Side-chain swaps in a minibinder for a Pedobacter DUF2384 protein

The starting design is a helical minibinder of 73 residues, and the prediction cannot settle on how it sits against its target, a DUF2384 domain-containing protein from Pedobacter. All structures and binding effects described here are computed, and none has been measured.

Target sequence: MGVKETSSLKNHDLIFDIKASVLTGTNFDKIDAVKRGISKAALVTFKKAINLDYDHFANILGTTKTTLHKKQDNEVFNASISEKAIALMEVYNYGYKVFEDREKFNRWIQSNNRALGNRVPLDVMDTIFGIDEVKNIITRIEHGVYS

Starting design: SVPQYEFLKDMLDTLIEVIKKKIQEAKKERKKGNTKKADKIIKSLKNLVQDAEDIESAAERARKEVEAAEAAQ

This is the structural model for those sequences.
Amino acid sequence: MGVKETSSLKNHDLIFDIKASVLTGTNFDKIDAVKRGISKAALVTFKKAINLDYDHFANILGTTKTTLHKKQDNEVFNASISEKAIALMEVYNYGYKVFEDREKFNRWIQSNNRALGNRVPLDVMDTIFGIDEVKNIITRIEHGVYS
Amino acid sequence: SVPQYEFLKDMLDTLIEVIKKKIQEAKKERKKGNTKKADKIIKSLKNLVQDAEDIESAAERARKEVEAAEAAQ
Repeated sequence: MGVKETSSLKNHDLIFDIKASVLTGTNFDKIDAVKRGISKAALVTFKKAINLDYDHFANILGTTKTTLHKKQDNEVFNASISEKAIALMEVYNYGYKVFEDREKFNRWIQSNNRALGNRVPLDVMDTIFGIDEVKNIITRIEHGVYS
Repeated sequence: SVPQYEFLKDMLDTLIEVIKKKIQEAKKERKKGNTKKADKIIKSLKNLVQDAEDIESAAERARKEVEAAEAAQ
């Protein structure tokens, strides 16, 4: 049901010319997506797909559970929240590729990590510095350098 | 990879369900004569539809990568 029904959605009256997605696009595509804003529906579907509780999710995005719940499904978040959401999506997409196992990556990103001074990777990702460091660790794992 | 495809597919399926629900809501409002409200709902769908199209494109690329990797073995 999934892919063919999504293709039929192209018959609806679309006004936006939006470039290819945050998940596979260039940095310019991500800039455009941030300025457009990520919809609540997309954000919630992402949260469900990575099996993360709302409190952690809201904290990483720099917001509150209440703020997330107030939005309607079609409403978009500001640039700050959207940028963090896009960066988090990238980390998960990359982590799933490298670990080749969703549950293994989910456990890893939520567990204490010596490369982060015994911090939890997910908990440092509320900053761009933490996101970069988590990406670096995943890259070392990909290339066989233990972290 | 298969885990990437499964992740993207889960997101896509959930988002399509949300879109379908909004379309039905708009249809109900139009039957009530609330044409302005129905039009507002349809206009608001464009962000969701764009997100779904982006995810679908990413999922299709991930699926093709899996098929190519299997064929090369």

Each mutant is made from the current lead, meaning the best design so far, and is compared with it. Swaps are always in the binder, and the starting design is the first lead.

Mutant 1. E56D, in helix 2, comes out about level in the prediction. The swap keeps the negative charge and shortens the side chain by one carbon, and Asp56 finds no consistent partner on the target. With the starting design unplaced, there are no earlier contacts to compare. Glu56 stays.

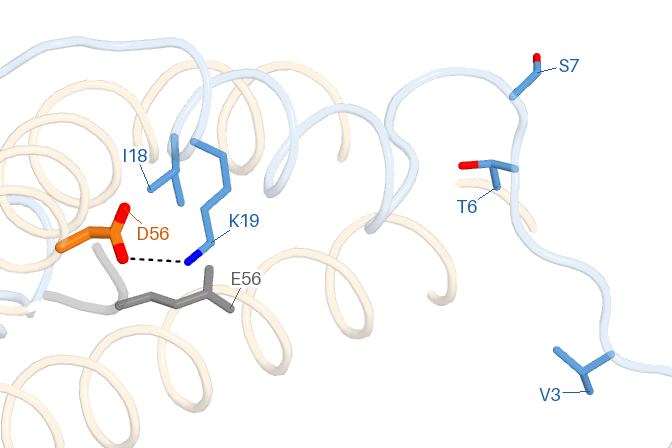
E56D, with the old side chain in gray, the new one in orange and target residues, including Ile18 and Lys19, in blue. Only one of the repeated predictions is pictured each time, with dashes for its possible hydrogen bonds; only those that persist from model to model count as bonds in the text.

Mutant 2. F7D, in helix 1, is predicted to be harmful. A large aromatic ring gives way to a small, charged carboxylate. Neither version of the binder is placed reliably, so contacts cannot explain the result, although the loss of nonpolar surface is a plausible cost. Phe7 is retained.

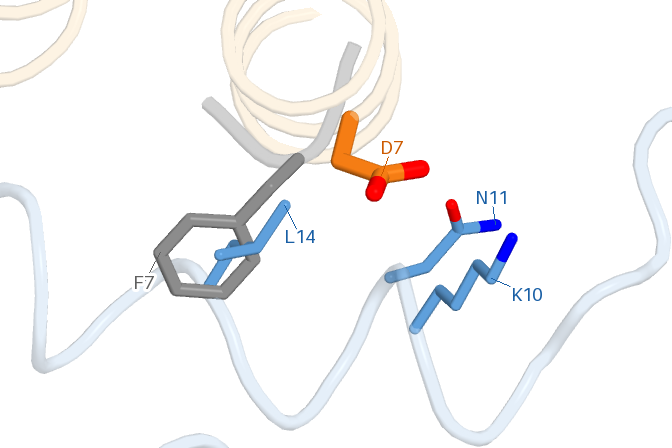
F7D, with the old binder laid onto the new pose and target Lys10, Asn11 and Leu14 drawn.

Mutant 3. With T14D, in helix 1, the modelled interaction gets stronger. The binder now has a defined position, in which Asp14 rests against target Thr45 and forms a salt bridge with target Lys48. Neutral threonine cannot supply that charge pairing, which may be what locates helix 1 along this target helix. The mutant becomes the current lead.

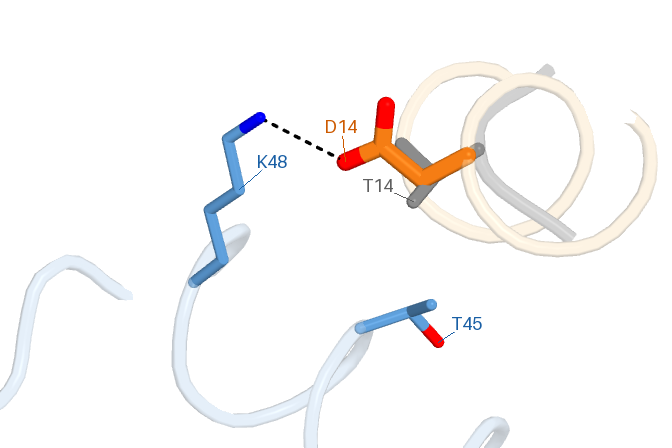
T14D with target Thr45 and Lys48.

Mutant 4. D14S comes out behind in the prediction. Ser14 still lies against target Thr45, but the salt bridge to target Lys48 is gone and the binder shifts. Serine and threonine both offer a hydroxyl and both trail aspartate, which suggests that the negative charge is what counts at this helix 1 site. Asp14 stays.

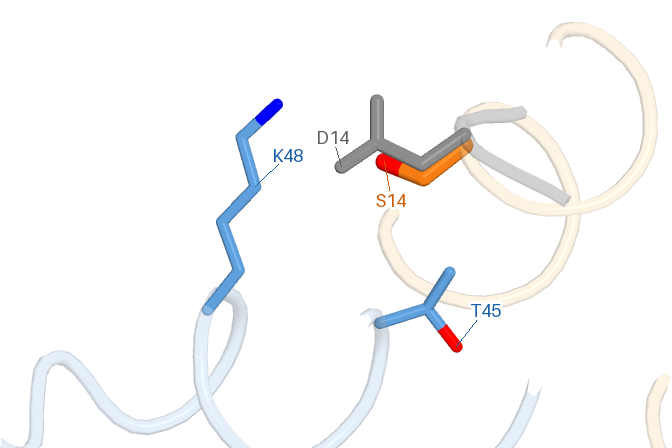
D14S with target Thr45 and Lys48.

Mutant 5. M11T, in helix 1, weakens the modelled interaction. Met11 contacts target Phe46, while Thr11 meets both that ring and target Thr45. Nearby, binder Pro3 and Gln4 pick up target Tyr96, Gln4 trades packing against target Asn93 for a hydrogen bond to its backbone, and binder Phe7 loses target Ala49. The new contacts evidently do not compensate, perhaps because long, nonpolar methionine suits an aromatic neighbour better than short, polar threonine. Met11 is kept.

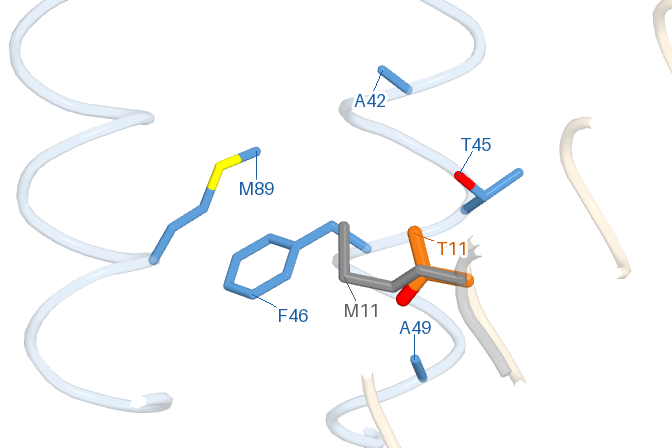
M11T among target Ala42, Thr45, Phe46, Ala49 and Met89.

Mutant 6. L8E, in helix 1, falls far behind in the prediction. Leu8 only grazes target Leu23 and Asn93, yet with Glu8 the binder has no dependable placement. Such light contacts hardly explain so large a loss. One possibility is that the site is too sheltered from water to accept a charge. The swap is dropped.

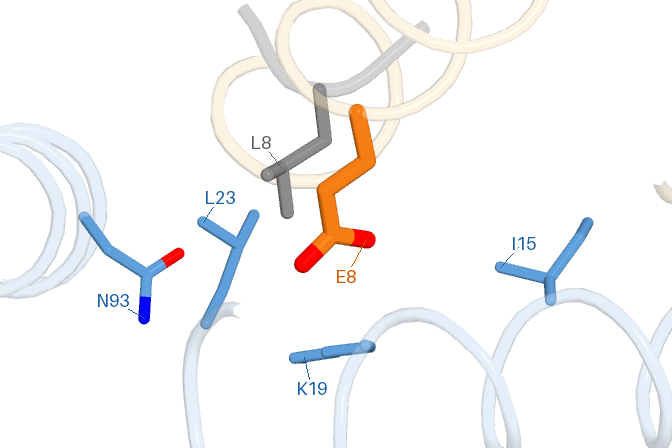
L8E with target Ile15, Lys19, Leu23 and Asn93.

Mutant 7. V18E, further along helix 1, is predicted to be harmful. Val18 sits against target Asp73, and with glutamate in its place the binder's position becomes uncertain. Repulsion between neighbouring carboxylates is a likely cause, and one that neutral valine avoids. The current lead keeps Val18.

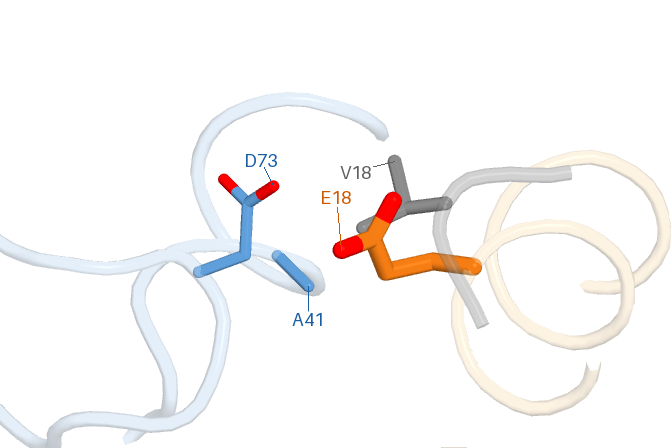
V18E with target Ala41 and Asp73.

Mutant 8. E53S, in helix 2, comes out ahead in the prediction. Glu53 has no lasting contact with the target, whereas Ser53 brushes target Lys19 and the binder settles differently. That faint touch does not account for the gain, which may instead come from the repositioning or from shedding an unpaired charge. Ser53 joins Asp14 in the current lead.

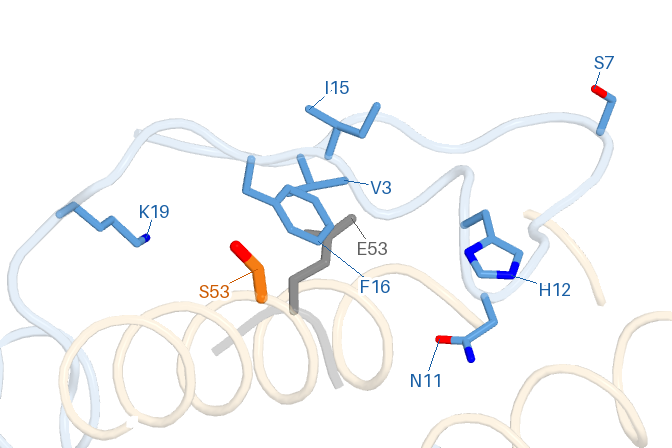
E53S with target residues including Ile15, Phe16 and Lys19.

Mutant 9. E6D, in helix 1, is predicted to be harmless, with no real gain either. Glu6 and Asp6 each make only glancing contact with target Arg102. The charge is unchanged, and side-chain length seems to matter little at this edge of the interface. Glu6 stays.

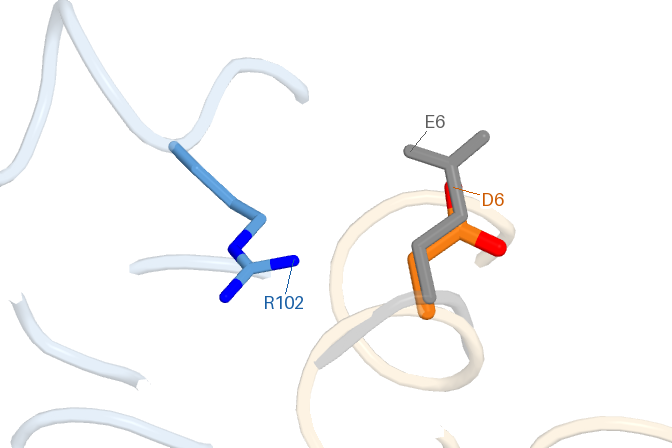
E6D with target Arg102.

Mutant 10. With L8F, in helix 1, the modelled interaction gets stronger. Where leucine skims target Leu23 and Asn93, the phenyl ring lies firmly against Asn93, and the binder moves. Binder Gln4 exchanges packing against Asn93 for a hydrogen bond to its backbone and gains target Tyr96, while binder Met11 gains target Thr45. Binder Pro3 and Phe7 lose target Asp101 and Arg102, respectively. Taken with L8E, this suggests a site that prefers a nonpolar side chain and has room for a larger one. Phe8 is carried forward.

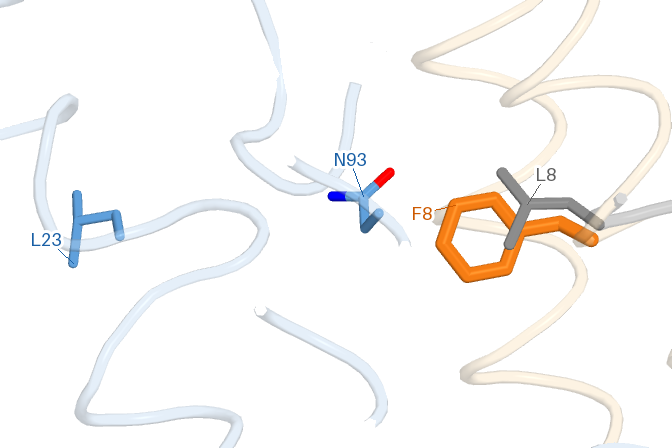
L8F with target Leu23 and Asn93.

Mutant 11. F7D, now made in the current lead, is predicted to be very harmful. In this background Phe7 nestles among target Phe46, Ala49, Ile50 and Tyr96, and with Asp7 the binder can no longer be placed with confidence. Aspartate is probably too small to fill this hydrophobic patch, and burying its charge would mean giving up water with little in return. Phe7 stays.

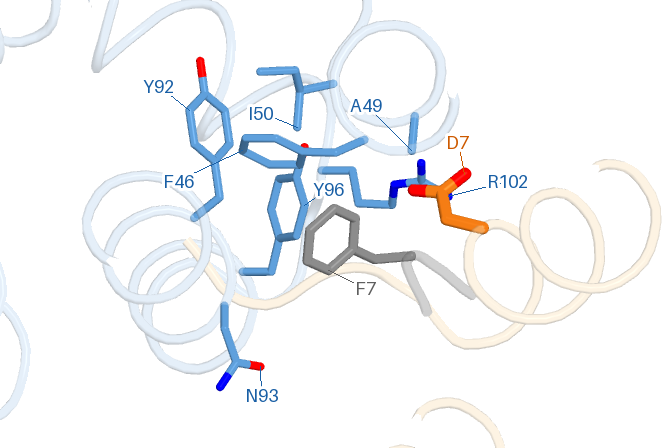
F7D laid onto the earlier design's pose, with target residues including Phe46, Ala49, Ile50 and Tyr96.

Mutant 12. Q4Y and K22S, made together in helix 1, come out far behind in the prediction. In the current lead, Gln4 hydrogen-bonds to the backbone and side chain of target Asn93 and leans on target Tyr96 and Lys97, while Lys22 just reaches target Asp73 and Asn74. The mutant has no reliable position. Tyrosine cannot reproduce the bonding of glutamine's amide, which makes Q4Y a suspect, but the effects of the swaps cannot be separated. Neither is kept.

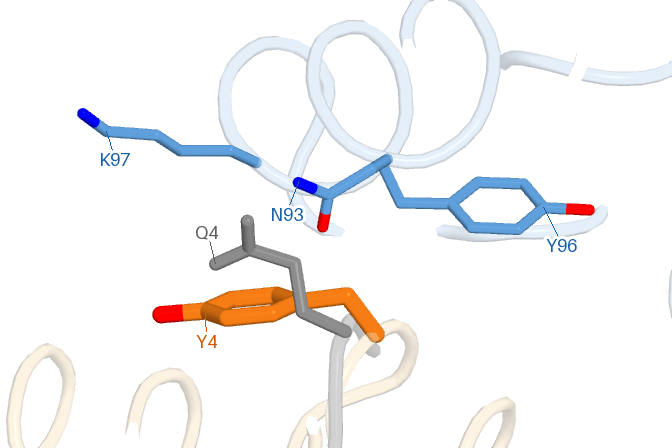
Q4Y laid onto the earlier design's pose, with target Asn93, Tyr96 and Lys97.

Mutant 13. D54M and E60W, both in helix 2, are predicted to be helpful as a pair. Asp54 gives up a salt bridge with target Arg36, and Met54 lightly touches target Ala33 and Ile38. Binder Asp51 takes over the pairing with Arg36, while on helix 1 Phe7 gains target Tyr92 and Met11 gains target Met89. Neither Glu60 nor Trp60 engages the target consistently. The benefit may lie in broader nonpolar packing with the arginine still paired, but neither swap can be credited alone. Both enter the current lead.

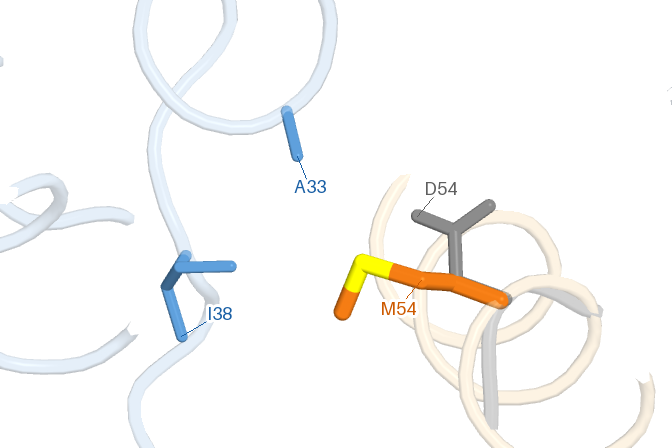
D54M, with the old binder laid onto the new pose and target Ala33 and Ile38 drawn.

Mutant 14. R61K, in helix 2, leaves the modelled interaction essentially unchanged. Arg61 skims the target loop at Thr24 and Gly25, whereas Lys61 has no regular partner. Elsewhere, binder Met54 gains contact with target Ile86. Position 61 appears peripheral enough for either positive side chain to serve, and Arg61 stays.

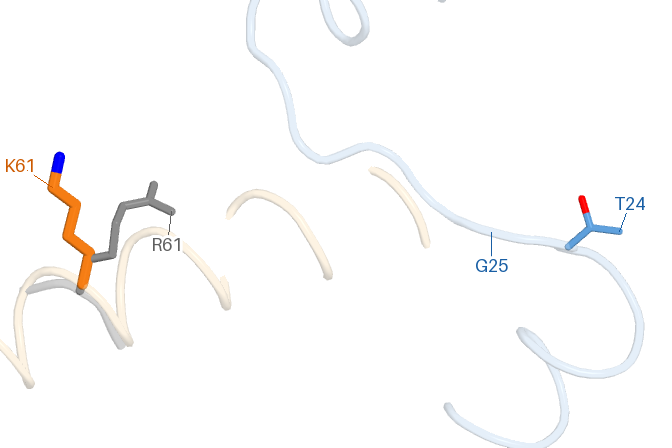
R61K with target Thr24 and Gly25.

Mutant 15. I19L, in helix 1, comes out behind in the prediction. Neither isomer holds a contact with the target, so there is no direct explanation. On helix 2, binder Asn47 loses its hydrogen bond to the backbone of target Asn74, and binder Ser44 gains one to that residue. The altered branching may act indirectly, through the way the binder's helices fit together. Ile19 is retained.

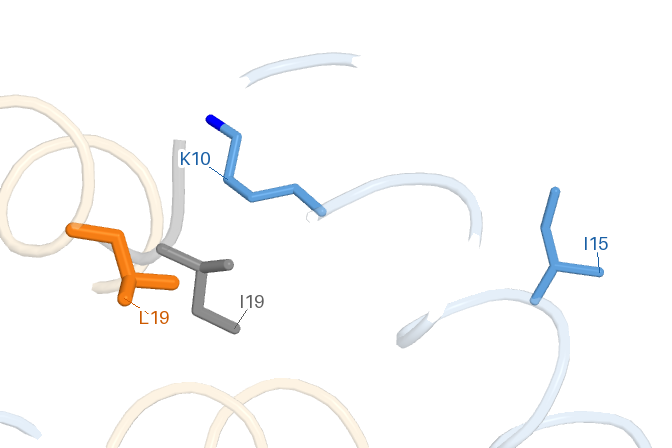
I19L with target Lys10 and Ile15.

Mutant 16. With D51N, in helix 2, the modelled interaction gets weaker. Asn51 preserves the hydrogen bonds to the backbone and side chain of target Ser39 and the contact with target Ala42, but the salt bridge to target Arg36 disappears and the binder shifts. Because asparagine has nearly the shape of aspartate, the missing charge is the likeliest cause. Asp51 stays.

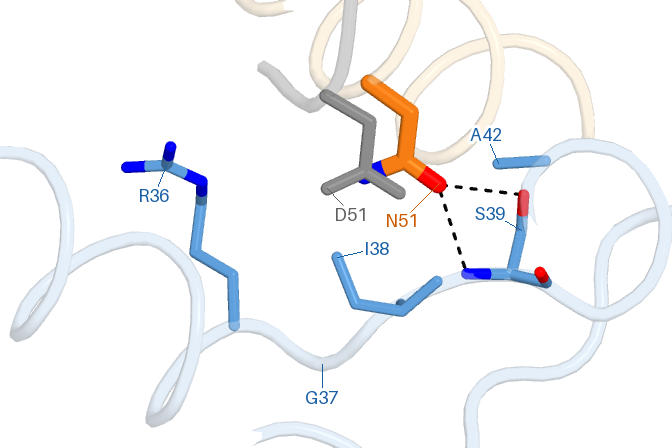
D51N with target Arg36, Gly37, Ile38, Ser39 and Ala42.

Mutant 17. Q4L, in helix 1, makes the modelled interaction much weaker. Leu4 lies against target Asn93, without glutamine's hydrogen bonds to it or its contacts with target Tyr96 and Lys97. Binder Phe7 also trades target Tyr92 for Arg102, and binder Met11 trades target Met89 for Ala49. The amide probably fixes this end of the helix and so helps seat its hydrophobic neighbours, a reading that also fits the mutant containing Q4Y. Gln4 is kept.

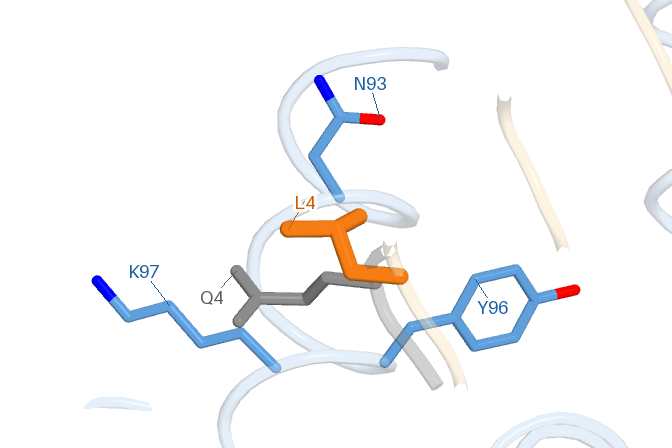
Q4L with target Asn93, Tyr96 and Lys97.

Mutant 18. F7R, in helix 1, comes out far behind in the prediction. Phe7 is by now surrounded by target Phe46, Ala49, Ile50, Tyr92 and Tyr96, and arginine leaves the binder without a trustworthy placement. A long positive side chain and a short negative one both fare badly here, so the patch seems to reject charge of either sign. The swap is dropped.

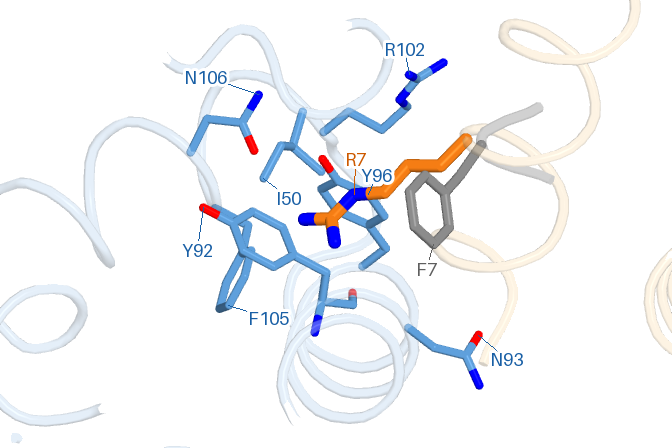
F7R laid onto the earlier design's pose, with target residues including Ile50, Tyr92, Tyr96 and Arg102.

The best design overall is mutant 13, which carries L8F, T14D, E53S, D54M and E60W. It comes out far ahead of the starting design in the prediction, and its interface is modelled with confidence.

Final design: SVPQYEFFKDMLDDLIEVIKKKIQEAKKERKKGNTKKADKIIKSLKNLVQDASMIESAAWRARKEVEAAEAAQ

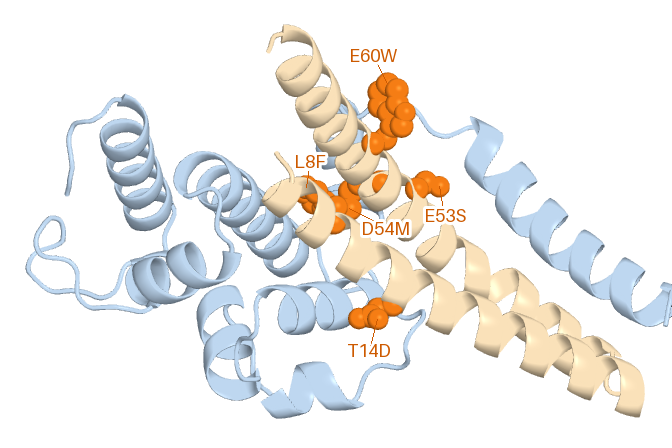
The whole final complex, with the target in pale blue, the binder in pale orange and the side chains that differ from the start as orange spheres.

Against this target, the predictions favor a nonpolar face on binder helix 1. Phe7 occupies the patch formed by target Phe46, Ala49, Ile50, Tyr92 and Tyr96, Met11 reaches target Thr45, Phe46 and Met89, and an aromatic ring at position 8 rests against target Asn93. Specific polar groups flank this face: a glutamine amide at position 4 for target Asn93, and a carboxylate at position 14 for target Lys48. Further along, uncharged Val18 suits the surface at target Ala41 and Asp73.

On helix 2, the predictions favor aspartate at position 51, which pairs with target Arg36 while hydrogen-bonding to target Ser39. They also prefer serine to glutamate at position 53, and support Met54 and Trp60 only as a pair. The final model includes salt bridges from binder Asp10 to target Arg102 and from binder Glu56 to target Lys19, though no mutant tests the loss of either charge.

The largest predicted losses from single swaps come from putting a charge at binder position 7 or 8, or from replacing Gln4 with leucine. The predictions also argue against neutralizing Asp14 or Asp51, shortening Met11 to threonine, and placing an acid at position 18 beside target Asp73. Even a conservative swap with no direct target contact, such as I19L, can weaken the modelled interaction.